Mutating a nanobody against an HxlR-type protein

The target is a helix-turn-helix (HTH) HxlR-type domain-containing protein from Bacteroidota, and the binder is a nanobody. All structures and binding effects here come from computation, and none from a laboratory test.

Target sequence: MKKEFRSGCPISSALDVVGDKWSLLIIRDMLIKHKKTFKEISDSDEKIAPSILSARLKLLESYKLLSKTKIPENKKENIYLLTEKGIRLTPIIVEFSLWGDTNMREFNKIKDIEGLNSDKSYIIQSVEDSYNAMVLNFQ

Starting nanobody: QVQLAESGGGLVQPGGSLRLSCSASGGDFNKYGMGWYRQAPGKQRELVASILVFGKVTTNYADSVKGRFTISRDNVEKRVYLEMNNLKPEDTAVYYCNAPGPSGSYWGQGTQVTVSS

Computed backbone of the complex, before any changes:
């Protein structure tokens, strides 16, 4: 079950879990777009293949970054929700977006980022509070 | 620091429409995600709609209001709107505007929406 980590370095350990091309995009869509089902998460601009998405969701669940559950109204679909540990990736998502916006425009047509400025703590709080409020709707 | 004031509530017949408005002052409006919540008697406050400005404007809705309600914001006038169409008796509640702040969330006083024939 547990993947053997490359070293005891915290940066390396984090990358061993979320350092692929897909995991942080899955977390992004859950945090920001409130995607909760396999179908919703699979519907992304980056077009993740279903087999890759399935494997990534299982891996992220195994490291307790998200959990799956069923609700009485829809027992045929899994509802994926981030754990507190998963939500703590919010600052990393924000920093990736800011870095990409600043440094990748010469290589790619980057969408404008509205509302981003020097106060990252408010952006992070807004994302986390919106996500947590949505989660309360299922409890 | 941030001061929120809701308006636009009232009594409406089923199938009717209302537009809620929330004005914000005293803070940096452009830094906040904003949301509309509602609380019916005897129930917990629940998220109705949120609008987040990060990378792009992203809106989210409770399943019970999708297709009927629309959230929008006006950063120049520092207002957030909730357009409510095809209202149902179960939409009856006090509606609150919300913004996060450094020491916790800011809430308005609420505006009553009553859907009754």
């Amino acid at each position: 079950m547990k993947k053997e980590f490359r070293s005891g370095c915290p940066i390396s350990s984090a990358l061993d879990v979320v350092g692929d091309k897909w995991s942080l995009l899955i977390i992004r869509d859950m945090l920001i777009k409130h995607k909760k089902t396999f179908k919703e998460i699979s519907d992304s601009d980056e077009k993740i293949a279903p087999s890759i998405l399935s494997a990534r969701l299982k891996l992220l669940e195994s490291y307790k970054l998200l959990s799956k559950t069923k609700i009485p109204e829809n027992k045929k679909e899994n509802i994926y929700l981030l754990t507190e540990k998963g939500i703590r990736l919010t600052p990393i998502i924000v920093e990736f977006s800011l870095w990409g916006d600043t440094n990748m425009r010469e290589f790619n047509k980057i969408k404008d980022i509205e509302g981003l400025n020097s106060d990252k703590s408010y952006i992070i709080q807004s994302v986390e509070d919106s996500y947590n409020a949505m989660v309360l709707n299922f409890q | 620091q941030v001061q929120l004031a809701e308006s636009g509530g009232g009594l409406v017949q089923p199938g009717g429409s209302l537009r809620l408005s929330c004005s914000a002052s005293g803070g940096d409006f452009n830094k906040y995600g904003m949301g509309w919540y509602r609380q019916a008697p005897g129930k917990q406050r629940e998220l109705v709609a949120s609008i987040l400005v990060f990378g792009k404007v992203t809106t989210n809705y409770a399943d019970s209001v999708k297709g009927r309600f629309t959230i929008s914001r006006d950063n120049v006038e520092k207002r957030v709107y909730l357009e409510m169409n095809n209202l149902k008796p179960e939409d009856t509640a006090v509606y609150y505007c919300n913004a996060p702040g450094p020491s916790g969330s800011y809430w308005g006083q609420g505006t009553q929406v009553t859907v009754s024939s």

Numbering is sequential along each chain, without an antibody scheme. The starting design sits mainly against a target helix running from Ser121 to Asn137. The binder's CDR1 and CDR3 loops meet the end around target Tyr122, while its framework covers target Ala133 and Met134. In CDR2, Phe54 rests among target Ile32, Val94, Ser97, Leu116 and Ile123. Each trial mutates the best design so far, called the incumbent.

How does Gly55Val compare with the starting design in affinity? Prediction: it far outperforms it and becomes the incumbent. This CDR2 glycine grazes the target's Asp112 to Leu116 loop, and valine likewise only brushes Ile113, Glu114 and nearby Ser97. Elsewhere, binder Asn30 gains a hydrogen bond to target Ser126, and binder Tyr32 settles against target Gly115. Valine restricts the backbone more than glycine, so it may help by steadying the binder's loops.

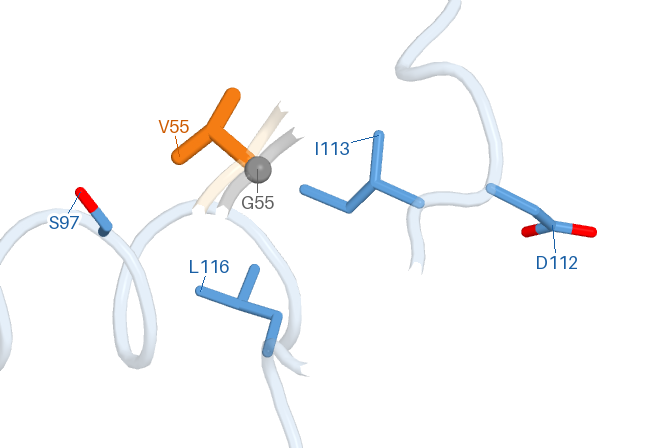
Gly55Val near target Ser97, Asp112, Ile113 and Leu116, with the old side chain gray, the new one orange and target residues blue. Throughout, dashed lines are the polar contacts of just the one model drawn; the text goes by what most predictions agree on, which may be fewer bonds.

Is the Asp28Thr/Lys56Gly version a better binder than the incumbent? Prediction: no, they are about on par, and the incumbent stays. Position 28 in CDR1 only skims target Tyr122 with either residue. Glycine at 56 removes a positive charge near target Lys33 and makes no lasting contact. Binder Tyr32 trades a hydrogen bond with target Ser118 for one with Asp119, while binder Ser105 loses its bond to target Asp129. Gains and losses may cancel.

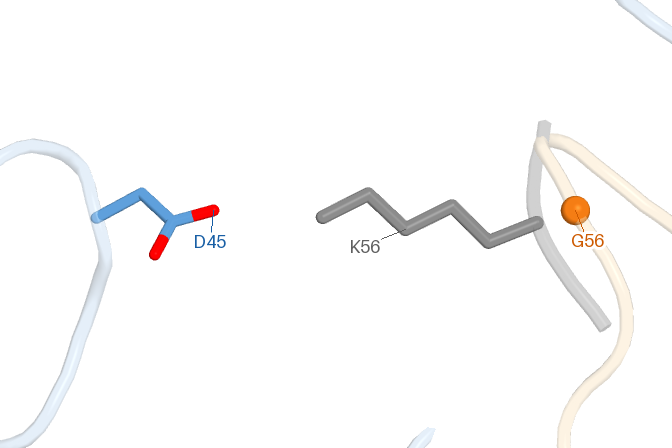
Lys56Gly, with target Asp45.

If the binder carried Val53Met, would its binding get stronger? Prediction: yes, and this variant becomes the incumbent. In CDR2, valine lies against target Glu114, whereas methionine reaches Leu116. A flexible hydrophobic side chain plausibly suits that leucine. The gain comes even though binder Asn30 loses its hydrogen bond to target Ser126.

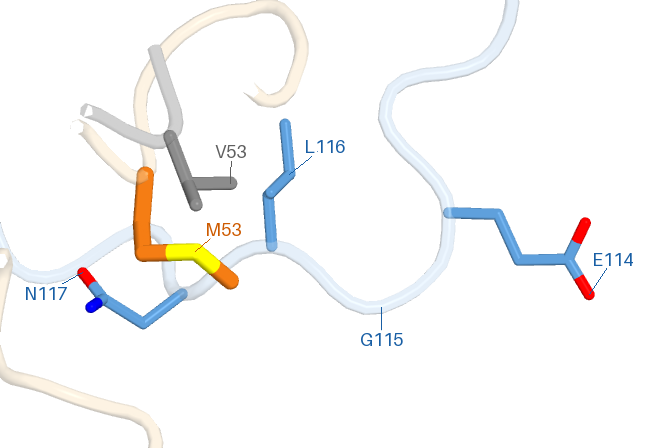
Val53Met beside target Glu114, Gly115, Leu116 and Asn117.

Does Phe54Asp leave binding better or worse than the incumbent's? Prediction: far worse. The phenylalanine nestles among target Ile32, Val94, Ser97 and Ile123, and the aspartate variant cannot be placed reliably on the target. Putting a small, charged group in this largely hydrophobic pocket probably sacrifices packing and strips the carboxylate of water.

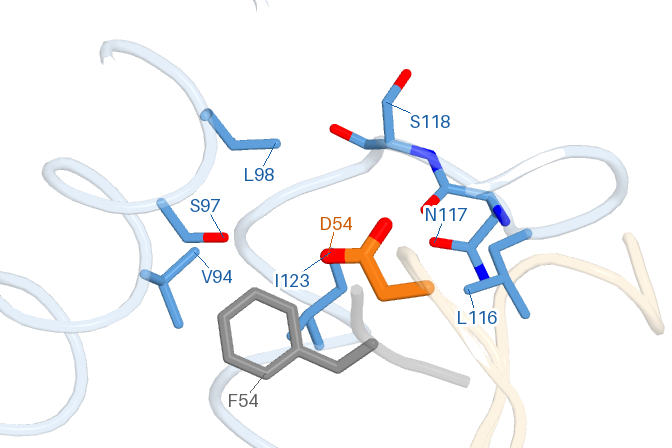
Phe54Asp laid onto the earlier design's pose, with target Val94, Ser97, Leu98, Leu116 and Ile123.

How does Gly33Tyr compare with the incumbent in affinity? Prediction: it falls short. This CDR1 glycine just brushes target Ser126, while tyrosine presses on Ser126, Asp129 and Ser130. The binder shifts, and its framework residues Tyr37 and Leu47 lose contact with target Ala133 and Met134, respectively. The ring seems to find room at the expense of the wider fit.

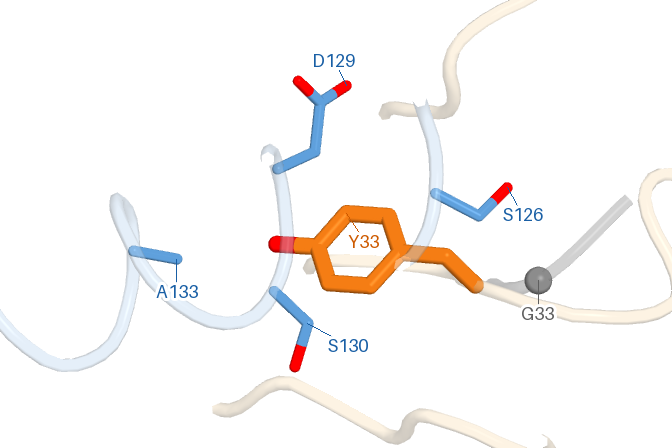
Gly33Tyr with target Ser126, Asp129, Ser130 and Ala133.

Is the Phe54Trp/Ser105Lys version a better binder? Prediction: no, it is a far poorer one. Tryptophan keeps the phenylalanine's partners and adds target Ile93. In CDR3, lysine lies against target Asp129 without the hydrogen bond that serine makes. A crowded pocket or the missing bond could be responsible, but the paired mutations cannot be judged separately.

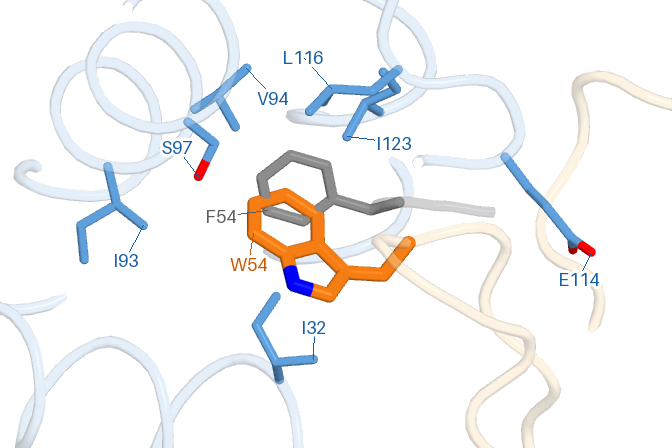
Phe54Trp among target Ile32, Ile93, Val94, Ser97 and Ile123.

With Gly33Thr, would binding get stronger? Prediction: no, it would weaken greatly. Threonine presses on target Ser126, which glycine only grazes. Binder Lys31, Leu52 and Pro102 lose contact with target Tyr122, Ser126 and Ser121, respectively. Both replacements suggest that position 33 has little room beside the helix, though the contacts do not explain why the smaller one costs more.

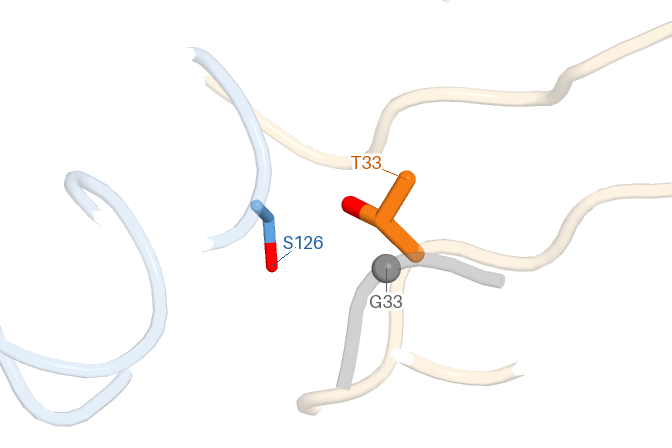
Gly33Thr beside target Ser126.

Does Lys56Gly/Gly101Asn leave binding better or worse? Prediction: better, and both mutations carry forward in the new incumbent. Lys56, which here sits near target Lys111, gives way to a glycine that grazes Asp112. Position 101 in CDR3 touches target Tyr122 and Gln125 only lightly, before and after. Binder Asn30 regains its hydrogen bond to target Ser126, and binder Tyr32 leans on target Glu114 and Gly115. Relief of charge repulsion may contribute, but Lys56Gly brings no gain in its earlier pairing, so neither mutation can take sole credit.

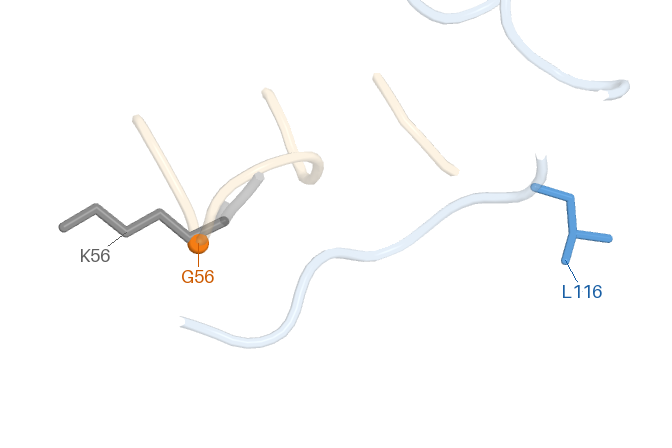
Lys56Gly, with target Leu116.

How does Val55Asp/Pro100Tyr compare with the incumbent in affinity? Prediction: it falls far short. In the incumbent, Val55 rests on target Ile113, and Pro100 in CDR3 lies across target Gln125, Ser126 and Asp129. The variant has no dependable modelled position. Aspartate may be unwelcome near target Asp112 and Glu114, and tyrosine may crowd the helix.

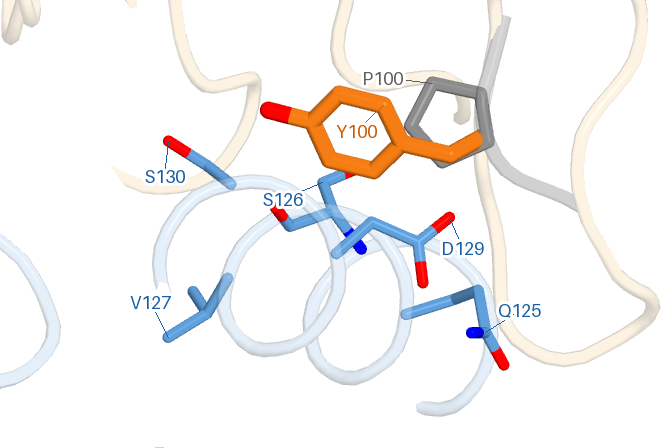
Pro100Tyr laid onto the earlier design's pose, with target Gln125, Ser126, Asp129 and Ser130.

Is the Pro102Arg version a better binder? Prediction: no, it is much poorer. This CDR3 proline sits against target Ser121 and Tyr122, and arginine exchanges that packing for a hydrogen bond to Ser121. Binder Asn30 and Tyr32 also lose their hydrogen bonds to target Ser126 and Asp119. Proline's compact, rigid ring probably supports the neighboring contacts better than a long, mobile side chain.

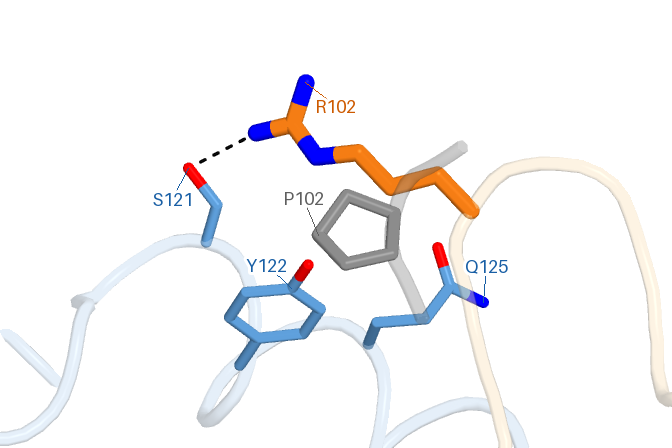
Pro102Arg with target Ser121, Tyr122 and Gln125.

With Tyr32Glu/Pro100Tyr, would binding get stronger? Prediction: no, it would weaken. Binder Tyr32 spans target Glu114, Gly115, Asp119, Tyr122 and Ile123 and hydrogen bonds to Asp119, whereas glutamate keeps only Tyr122. Tyrosine at 100 touches target Ser130 in place of Gln125. A negative charge seems ill suited to the acidic surroundings of position 32, although either mutation could cause the loss.

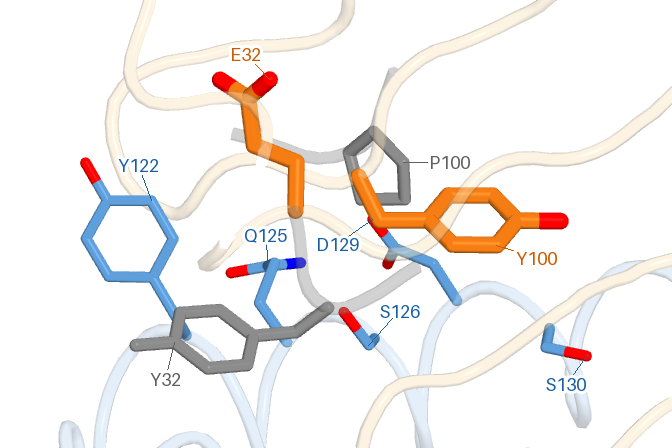
Tyr32Glu/Pro100Tyr with the old binder laid onto the new pose, near target Tyr122, Gln125, Ser126, Asp129 and Ser130.

Does Asn30Asp leave binding better or worse? Prediction: far worse. The CDR1 asparagine hydrogen bonds to target Ser126, while aspartate instead bonds through its backbone to target Ser118. Binder Tyr32 loses its hold on target Glu114 and Asp119. Exchanging a neutral amide for a similarly sized carboxylate apparently rearranges how CDR1 sits.

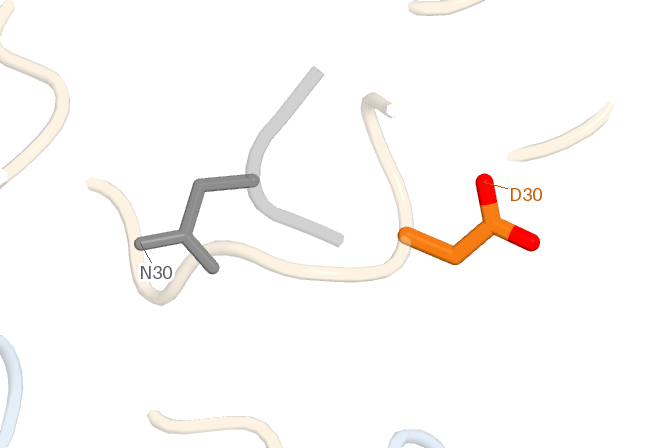
Asn30Asp with the old binder laid onto the new pose, where no target residue is close enough to be drawn.

How does Asp28Val/Asn30Tyr compare with the incumbent in affinity? Prediction: it falls far short. Valine loses the aspartate's light touch on target Tyr122. The new tyrosine rests on Tyr122, but the hydrogen bond to target Ser126 disappears, as does the backbone bond between binder Phe54 and target Glu114. This fits a preference for asparagine at 30, though Asp28Val may share the blame.

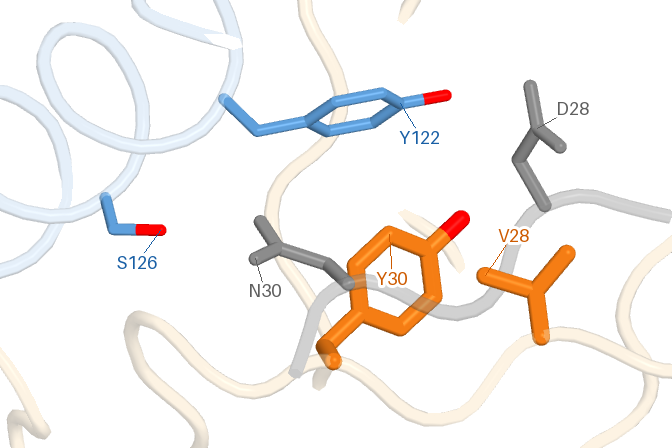
Asp28Val/Asn30Tyr with target Tyr122 and Ser126.

Is the Phe54Leu version a better binder? Prediction: no, it is a poorer one. In the incumbent, phenylalanine contacts target Val94, Ser97, Leu98, Ile113 and Ile123, and its backbone bonds to that of Glu114. Leucine reaches only target Ile32 and Ile123, and binder Val55 slips off target Ile113. Leucine does less harm than aspartate, probably because it stays hydrophobic, but it seems too small to fill the pocket.

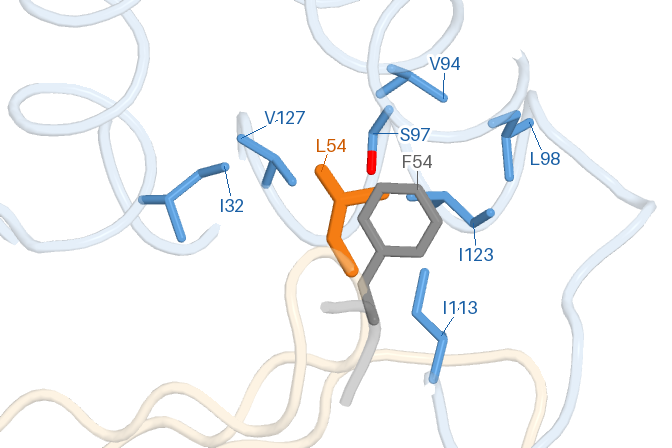
Phe54Leu among target Ile32, Val94, Ser97, Leu98, Ile113 and Ile123.

With Asp28Thr/Thr58Tyr, would binding get stronger? Prediction: no, it would weaken greatly. Threonine at 28 sits more closely on target Tyr122, and position 58 in CDR2 meets target Ile32 and Lys33 with either residue. Binder Tyr32 and Phe54 lose their contacts with target Glu114. The bulky tyrosine may displace CDR2, but it is not tested alone.

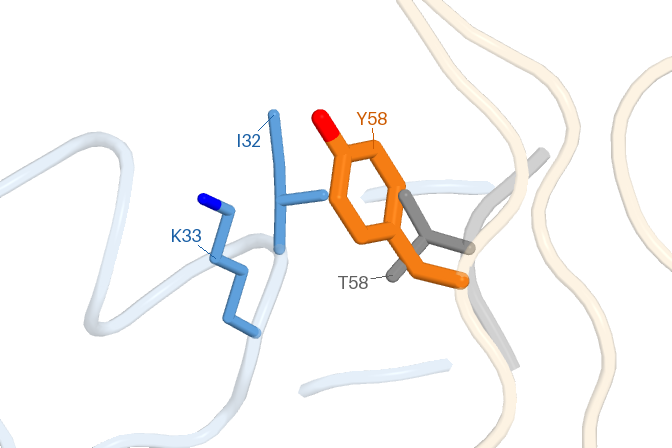
Thr58Tyr beside target Ile32 and Lys33.

The best design overall carries Val53Met/Gly55Val/Lys56Gly/Gly101Asn. It is predicted to bind far better than the starting nanobody, with a confidently modelled interface.

Final nanobody: QVQLAESGGGLVQPGGSLRLSCSASGGDFNKYGMGWYRQAPGKQRELVASILMFVGVTTNYADSVKGRFTISRDNVEKRVYLEMNNLKPEDTAVYYCNAPNPSGSYWGQGTQVTVSS

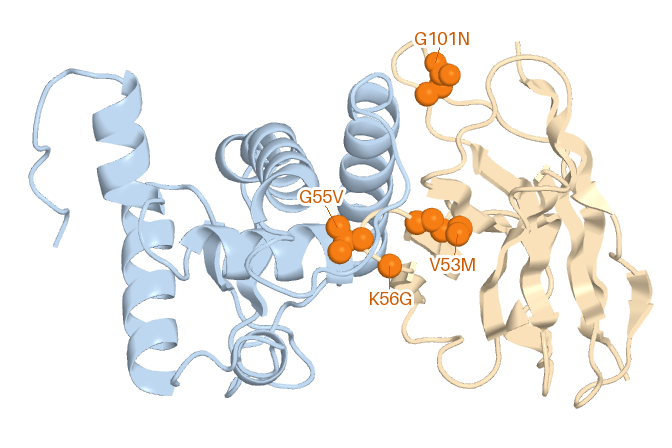
The whole final complex, with the target pale blue, the binder pale orange and side chains that differ from the start as orange spheres.

The predictions favor a hydrophobic CDR2 tip, with Phe54 in the pocket around target Val94, Leu98 and Ile123, flanked by Met53 and Val55. They favor a close fit to the target's long helix through Gly33 and Pro102 and, less certainly, Pro100. In CDR1, the preferred residues are a neutral Asn30 near target Ser126 and probably an aromatic Tyr32 reaching target Asp119. The best model also retains binder Ser50, Asn60 and Ser105 as hydrogen-bond partners, with framework Tyr37 and Leu47 over target Ala133.

The predictions disfavor aspartate at binder positions 30 and 54, leucine at 54, added bulk at 33 and arginine at 102. Evidence against acids at 32 and 55, lysine at 105, or larger residues at 54, 58 and 100 comes only from paired mutations. Throughout, an added contact is no guarantee of better predicted binding, so check what each mutation does to the rest of the interface.